The binder covers a patch near the C-terminal end of FtsQ, a bacterial cell division protein, here from Acidithiobacillaceae. The patch consists of an exposed β-strand, the loop leading into it and a neighbouring helical face.

Target sequence: MVSVMRDYRHGQQPQHPAATLRKPPRPKAEAAPPKVRRAIPWRLYGRVLFGGIGISALAWGGWMGWNWVREPQVMPISTLTISGISARIPLPEVNAALRPYVGQGFLWIHPDQVRRAIDALPWVADAEVRRVWPDRLQIRIKSYTPVARWLSGAGQMVDGQGQVFSVPPRQVPAGLPNLEGPADSGSELIAQLATFNGIVAPLGVKVTSLQEDRRGGWRCILSNQVRLLLGSENILPALKRWVAIAPQVKEYLVPGATMDLRYTNGFAVAMPAAATVSSQ

Starting binder, a 94-residue minibinder: EELEKKYIEELKKLLKKDKYFRLKPNKGDDFSPEDEENAIFIFFLYFGGKPFFMEVPRKDIEIDDDDDDDDDIIKVRFKNVDGIKIHLFSDLEQ

Structure prediction before any mutation:
């Protein structure tokens, strides 16, 4: 580790130490003064020479240390510790993603590049990559836990934290509710989904689709295929009131019916087209 | 039961006297124009200190266009009041 974090900034600064450099007058400025100026002590030449040797030695040592550190065979990675392998994140795929990097040696491997390669795998929510002295690479992988589908694109889902992620469409789990809303609203929709499910639970139903529009208006579809229009104001009181009345208006709770709850003192029922025709 | 019917008859008499009901829509209208005429409205109201709801088909509702109180409030009147189904609201808090 010490050889990896070599400090080449060298605090050797300036310069001159206890030997007080009395600035040399310029004996050469005048052609022939055989004066005291020519009596420059050999100690000045010695300090210049040894200073030059010292600087050269530091430069040579820094250059040699830099070349030694850059040698990939000096510290090979002998141990990979990988946690978070699962059926959705199989070891062969992780090993395939790591293959370009493990030959680089301990000192030259870039944990950021390894992390990005693993993060590109489907189902990987987060990857931590650490170098552990002297020859170990530690990799921790967290998988996504989907809570709902995100309808902006095929294979998009959202986790319990509201983070949207993509997987191959064939790997999308069955039975997830659908969420749709503005791009940065995933956590809001997850929280609202949980709230609405809690409120409608006494009816033995749950939300199968929840949508927020750009104006903050809400709508959802329940597991009995009833559609609710909730709007943007007084949402929870209106939903609770509808749930309280629903057992007394069961004849309207048919698949395809729409309940407009965007009123403070009532709601409107629109029956599906087939039921509308037969009530005529 | 007999008391409930009495309140319902009193309520129907009150509705026939040109009394209007206020609706406060939040925003927008997501109903199709074709479906609006076939919609059924469930109104919540209190009468005699008791909660009722009534089922009124859209065709029995007249919208008062001259409301100057607020654009957010819709005033309606009911026609065919004798045909309106009115129920005592059962509170199912549990």
């Amino acid at each position: 580790m010490v050889s990896v974090m070599r400090d080449y900034r060298h605090g050797q600064q300036p310069q001159h130490p206890a030997a007080t450099l009395r600035k040399p007058p310029r004996p050469k400025a005048e052609a022939a003064p055989p004066k005291v100026r020519r009596a420059i002590p050999w100690r000045l030449y010695g300090r210049v020479l040894f200073g030059g040797i010292g600087i050269s030695a530091l430069a040579w040592g820094g250059w040699m240390g830099w070349n030694w550190v850059r040698e990939p065979q000096v510290m090979p990675i002998s141990t990979l510790t990988i946690s978070g392998i699962s059926a959705r994140i199989p070891l062969p795929e992780v090993n395939a993603a790591l293959r370009p990097y493990v030959g680089q040696g301990f000192l030259w491997i870039h944990p950021d590049q390894v992390r990005r390669a693993i993060d590109a795998l489907p189902w990987v929510a987060d990857a931590e990559v650490r170098r552990v002295w002297p020859d170990r690479l530690q990799i921790r992988i967290k998988s996504y836990t989907p809570v709902a589908r995100w309808l902006s694109g095929a294979g998009q889902m959202v986790d319990g934290q509201g983070q949207v992620f993509s997987v191959p469409p064939r790997q999308v789990p069955a039975g997830l509710p659908n969420l749709e809303g503005p791009a940065d609203s995933g956590s809001e929709l997850i929280a609202q989904l949980a709230t609405f499910n809690g409120i409608v639970a006494p009816l033995g139903v749950k939300v199968t689709s929840l949508q927020e529009d750009r104006r903050g208006g809400w709508r959802c579809i329940l597991s009995n295929q009833v559609r609710l229009l909730l709007g943007s104001e007084n949402i929870l009181p209106a939903l609770k009131r509808w749930v309280a009345i629903a057992p007394q208006v069961k004849e309207y709770l048919v698949p395809g019916a729409t309940m407009d709850l965007r009123y403070t003192n009532g709601f409107a029922v629109a029956m599906p087209a087939a039921a509308t025709v037969s009530s005529q | 039961e007999e008391l409930e019917k009495k309140y319902i008859e009193e309520l129907k008499k009150l509705l026939k006297k040109d009394k209007y009901f206020r609706l406060k829509p939040n925003k927008g209208d997501d109903f199709s124009p074709e479906d609006e005429e076939n919609a059924i409205f469930i109104f919540f109201l209190y009468f005699g200190g008791k909660p009722f709801f009534m089922e009124v088909p859209r065709k029995d509702i007249e919208i008062d266009d001259d409301d100057d109180d607020d654009d957010d409030i819709i005033k309606v009147r009911f026609k065919n009041v004798d045909g309106i189904k009115i129920h005592l609201f059962s509170d199912l808090e549990q």

Every structure and every statement about binding here comes from computation, not from experiment.

In the starting model, the binder's first strand pairs with the target: binder Ile40, Ile42 and Phe44 form backbone hydrogen bonds with target Val269, Phe267 and Asn265, respectively. A binder loop from Arg22 to Asn26 follows target Arg262 to Asn265, while binder Phe53, Glu55 and Phe89 meet the helical face. Each step alters the working design, the best one so far.

The first step is p.Gln94Gly, at the binder's C-terminus, where glutamine has no lasting contact with the target. Under this replacement, predicted affinity does not move appreciably. Glycine makes no steady contact either, so the side chain probably matters little. Gln94 stays.

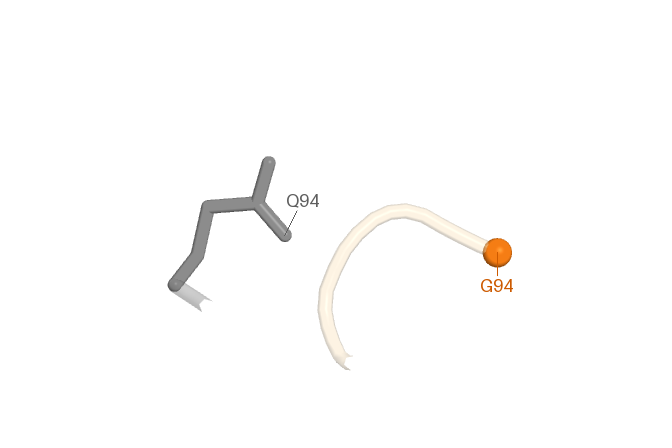
The site of p.Gln94Gly, with the old binder laid onto the new pose and no target residue near enough to draw; close-ups show the old side chain in gray, the new in orange and target residues in blue. Throughout, dashed lines are the polar contacts of just the one model drawn; the text counts only contacts that most of the models share.

The next step, p.Lys24Arg, concerns a binder loop residue whose backbone hydrogen-bonds to that of target Thr264. Grafting it onto the working design leaves the modelled grip about the same. Arginine keeps that bond, and its backbone also bonds to target Thr264 and Asn265. Both residues are long and positive, and contacts made through the main chain presumably suit either. Lys24 stays.

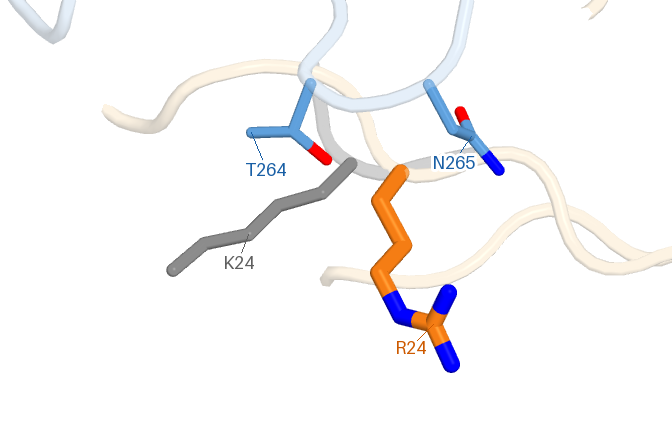
The p.Lys24Arg replacement beside target Thr264 and Asn265.

The binder is next changed by p.Phe21Leu + p.Asn26Val. Phe21 only grazes target Asn265, whereas Asn26 lies against target Glu233 and Arg262 and hydrogen-bonds to the backbone of each. What follows is a predicted impairment of binding. Leu21 still grazes Asn265, but Val26 has no steady contact. Valine is branched and has no side-chain hydrogen-bonding group, so it may fit poorly among these backbone groups, although the paired change prevents firm blame. Neither replacement is kept.

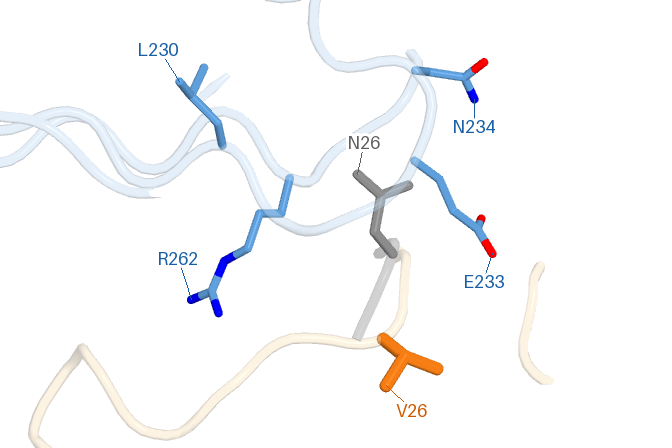
The p.Asn26Val replacement with target Leu230, Glu233, Asn234 and Arg262.

In p.Gly28Lys, the residue replaced is a binder loop glycine that makes no regular contact with the target. Predicted affinity increases relative to the working design. Lys28 makes no steady contact itself, but its neighbour, binder Lys27, gains a hydrogen bond to target Ser232. Glycine allows a backbone unusual freedom, so replacing it may settle the loop in a useful shape. Added positive charge might also help this acidic binder, but both explanations are inferences. The variant becomes the working design.

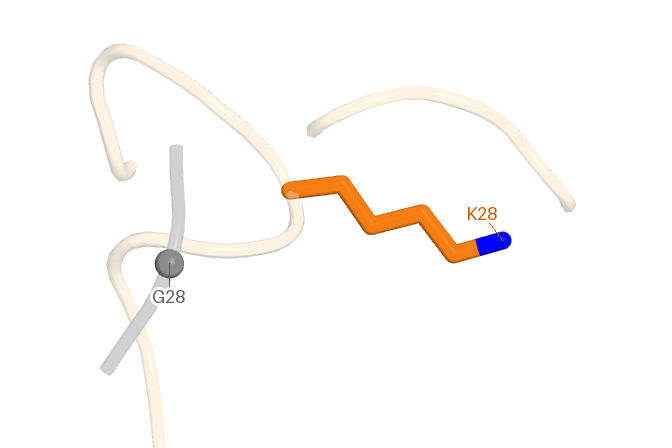
The site of p.Gly28Lys, with the old binder laid onto the new pose and no target residue within drawing range.

The step p.Leu23Met + p.Lys85Arg alters a binder loop leucine resting on target Tyr263 and a fifth-strand lysine with no stable target contact. This form of the binder is predicted to grip less tightly. Met23 still rests on Tyr263, and Arg85 forms a salt bridge with target Glu251, while binder Lys27 loses its contacts with target Ser232 and Glu233. A new salt bridge evidently need not improve the whole interface, and this step cannot separate the two replacements. The pair is set aside.

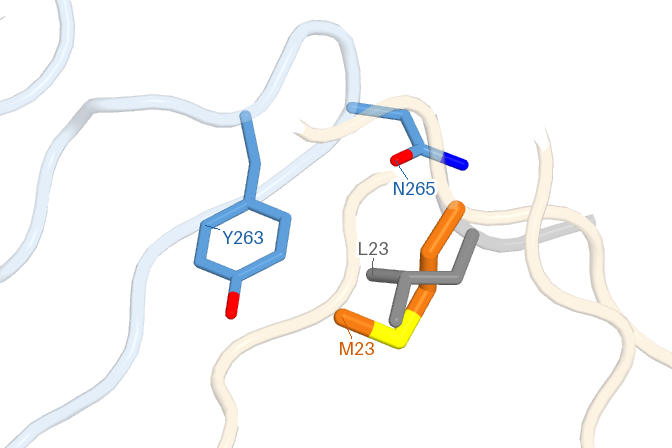
The p.Leu23Met replacement near target Tyr263 and Asn265.

With p.Phe21His, the binder loop residue that brushes target Asn265 is changed alone. It seems from the model that this variant binds about as strongly as the working design. Histidine has no steady target contact, which suggests that the phenylalanine's light touch is worth little. It also points tentatively to Val26 as the cause of the earlier loss. Phe21 stays.

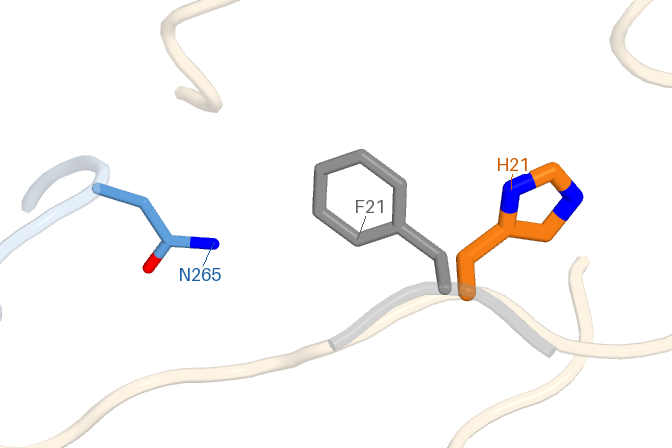
The p.Phe21His replacement beside target Asn265.

The replacement p.Ser90Lys falls in the binder's last loop, where serine hydrogen-bonds to target Gln248 through both backbone and side chain. Under this change, computed affinity holds roughly level. Lysine retains only the backbone bond, so the serine hydroxyl appears dispensable. Ser90 stays.

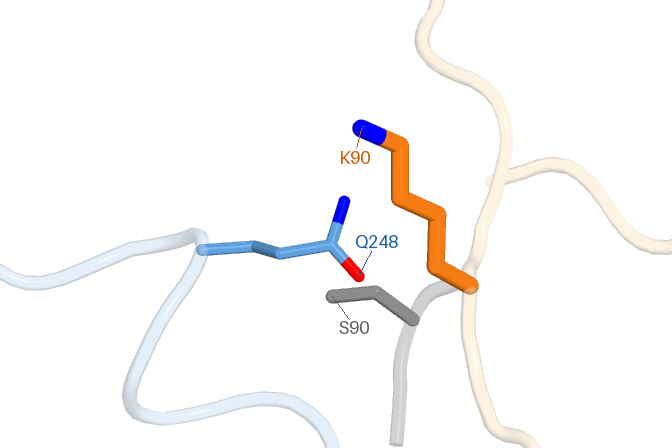
The p.Ser90Lys replacement beside target Gln248.

The step p.Phe44Gly removes a ring from the binder's first strand. That ring nestles among target Arg241, Ile245, Asn265, Gly266 and Phe267, and the residue's backbone bonds to Asn265. Grafting the replacement onto the working design loosens its predicted grip. Glycine keeps the backbone bond but none of the packing, and binder Ile42 picks up contacts with target Val249 and Tyr252. These apparently cannot make up for the space left empty between the target's helix and strand, and glycine may also weaken the binder's own strand. Phe44 is retained.

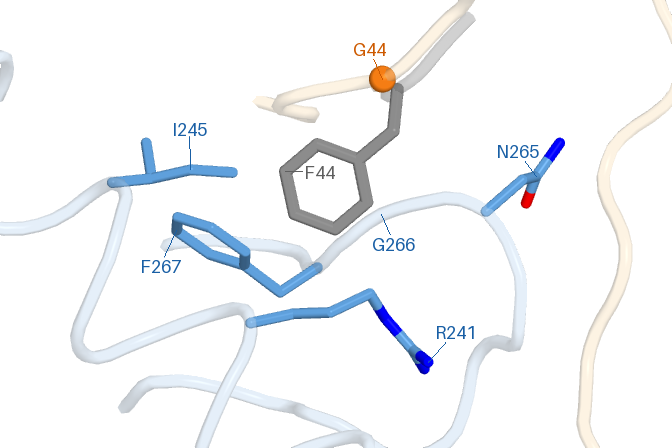
The p.Phe44Gly replacement among target Arg241, Ile245, Asn265, Gly266 and Phe267.

The binder is then changed by p.Asn26Ser + p.Glu36His. In the working design, Asn26 bonds to the backbones of target Glu233 and Arg262 and lies against Arg262 and Tyr263, while binder loop residue Glu36 sits near the like charge of target Asp260. The prediction is no net effect on binding.

Ser26 keeps its hold on Arg262 and bonds to the backbone of Tyr263 instead of Glu233. His36 hydrogen-bonds to target Asp260 and Tyr263 and packs against Asp260 and Ala268. Meanwhile, binder Lys27 loses target Ser232 and Glu233, and binder Phe41 loses Tyr263. Relief of charge repulsion may be offset by these losses. A small polar residue appears tolerable at position 26, at least in this pairing, but neither replacement is adopted.

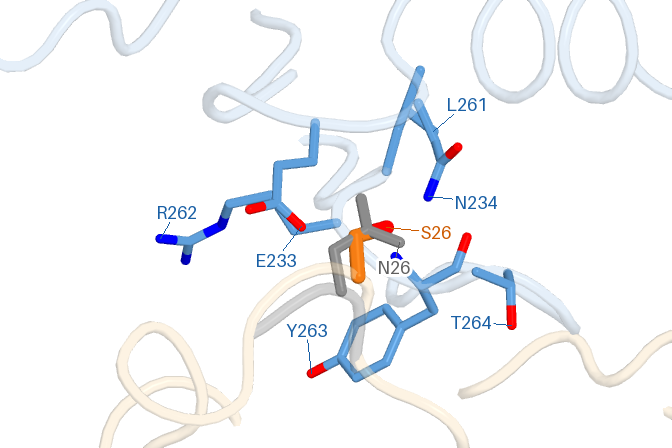
The p.Asn26Ser replacement with target Glu233, Asn234 and Leu261 through Thr264.

The step p.Phe31Asn + p.Ala39Gly shrinks two binder loop residues: Phe31 leans on target Tyr263, and Ala39 lightly touches target Ala268 and Val269. Predicted affinity is approximately maintained. Asn31 only skims Arg262 and Tyr263, and Gly39 skims Val269. Binder Asn26 gains bonds to the backbones of target Leu261 and Thr264, and binder Glu36 is no longer close to Asp260. However, the Lys27 bond to Ser232 disappears, as does a salt bridge from binder Asp30 to target Arg262. The loop seems to trade one set of contacts for another of similar value. The working design is unchanged.

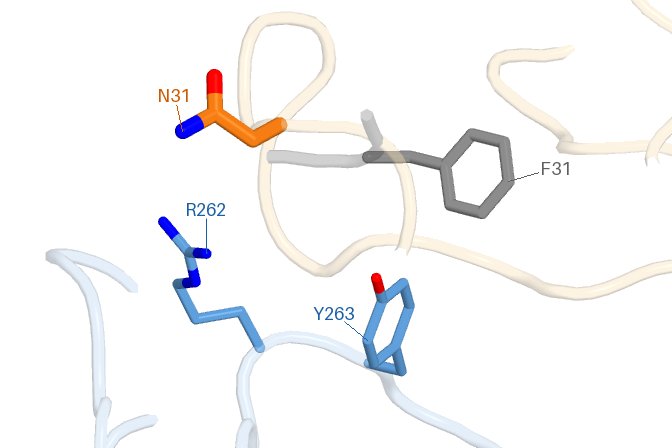
The p.Phe31Asn replacement near target Arg262 and Tyr263.

In p.Phe41Met, the residue replaced is a first-strand phenylalanine of the binder that lies against target Tyr263 and Ala268. The methionine form is expected to grip the target less tightly. It reaches Ala268 but not Tyr263, while binder Ser90 gains packing against target Gln248. Methionine is also hydrophobic, but its thin, flexible chain probably cannot span this site as a broad ring does. Phe41 is retained.

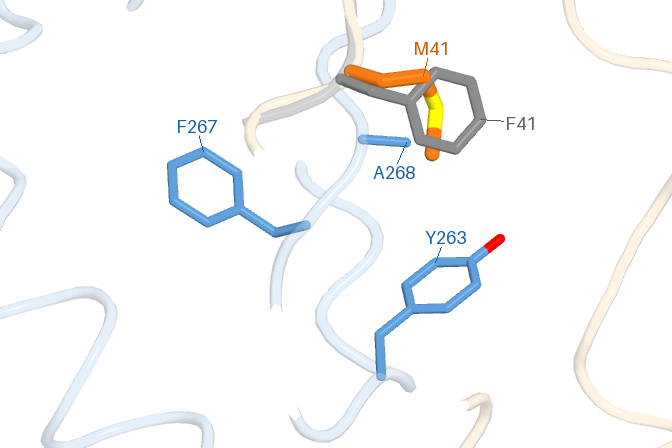
The p.Phe41Met replacement with target Tyr263, Phe267 and Ala268.

The step p.Pro25Leu changes another binder residue resting on target Tyr263, this time in the loop. The variant seems, in the model, to bind less strongly than the working design. Leucine still touches Tyr263, but binder Lys27 loses its bond to Ser232, binder Asp30 stops packing against Arg262, and binder Glu36 is no longer near Asp260. Similar shifts accompanied the preceding paired loop change without a predicted cost, so they do not fully explain the result. Proline's ring restricts the backbone and may help hold the loop in shape. Pro25 stays.

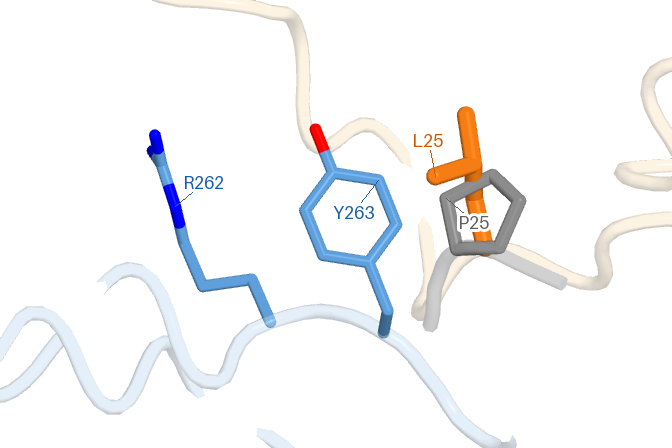
The p.Pro25Leu replacement beside target Arg262 and Tyr263.

The replacement p.Ile42Val trims a methyl group from a binder strand residue that both packs against target Phe267 and pairs with its backbone. Under this replacement, predicted affinity scarcely moves. Valine preserves both interactions, plausibly because it shares isoleucine's hydrophobic, β-branched character, which suits strands. The working design keeps Ile42.

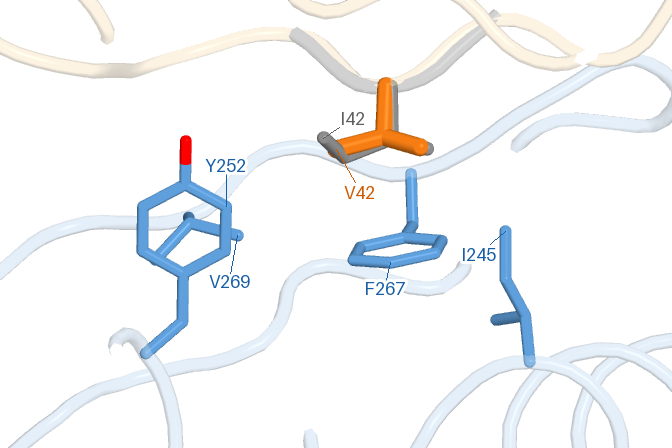
The p.Ile42Val replacement with target Ile245, Tyr252, Phe267 and Val269.

The step p.Glu55Tyr acts on the binder's second strand, where glutamate lies against target Tyr252 and hydrogen-bonds to it, close to the like charge of target Glu251. Grafting it onto the working design weakens the modelled grip. Tyrosine packs against Val249 and Tyr252, but the hydrogen bond is gone. Binder Ile42 and Phe89 gain contact with target Val269 and Gln248, respectively, while binder Phe53 loses Val249 and the backbone of binder Leu88 loses its bond to Gln248. The bulky ring may disturb the fit along the helix, at a cost exceeding any relief of repulsion. Glu55 stays.

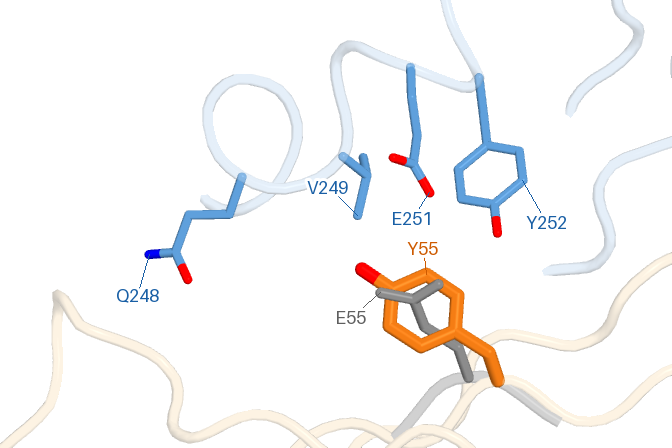
The p.Glu55Tyr replacement with target Gln248, Val249, Glu251 and Tyr252.

The binder is next changed by p.Leu23Met + p.Ile42Val. Leu23 rests on target Tyr263, and Ile42 packs against and pairs with target Phe267. What follows is a predicted enhancement of binding. Met23 and Val42 make the same contacts as their predecessors, so the contacts do not explain the gain. Val42 alone was neutral, and Met23 was part of a less favorable pair with Arg85. A subtle improvement in fit is possible, but the credit belongs to the combination, which becomes the working design.

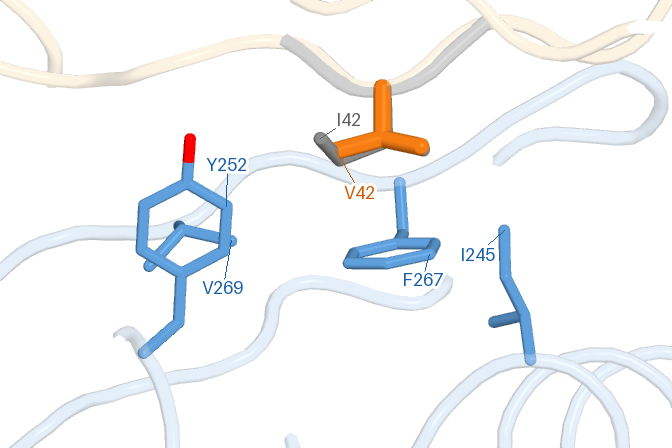
The p.Ile42Val replacement, here made together with p.Leu23Met, with target Ile245, Tyr252, Phe267 and Val269.

The best design overall carries p.Leu23Met + p.Gly28Lys + p.Ile42Val. It is predicted to bind far better than the starting binder, and its interface is modelled with confidence.

Final sequence: EELEKKYIEELKKLLKKDKYFRMKPNKKDDFSPEDEENAIFVFFLYFGGKPFFMEVPRKDIEIDDDDDDDDDIIKVRFKNVDGIKIHLFSDLEQ

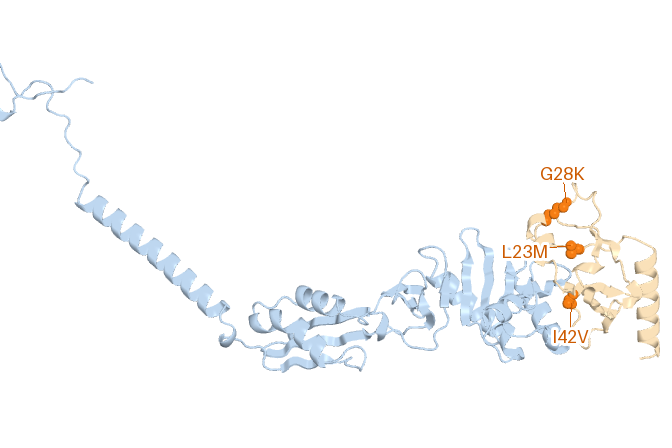
The whole final complex, with the target in pale blue, the binder in pale orange and the side chains that differ from the start as orange spheres.

For this target, the predictions favor a binder strand that pairs with target Asn265, Phe267 and Val269 and carries well-fitting hydrophobic side chains. They favor a large ring at binder position 44, between target Ile245 and Phe267, and another at 41, spanning target Tyr263 and Ala268. Position 42 accepts either isoleucine or valine.

In the binder loop around target Arg262 and Tyr263, they favor proline at 25, a small polar residue at 26, lysine over glycine at 28, and methionine at 23 when paired with Val42. Along the target's helical face, they favor keeping binder Glu55 bonded to Tyr252. Binder Phe53 and Phe89 also cover target Ile245, though neither was varied. Binder positions 21, 24, 90 and 94 tolerate the replacements tried.

The predictions argue against stripping the ring from position 41 or 44, putting leucine at 25 or tyrosine at 55 and, less certainly, placing valine at 26. They also caution against judging a replacement by one attractive contact, since neither a new salt bridge nor the removal of a repulsion is enough here to ensure better predicted binding.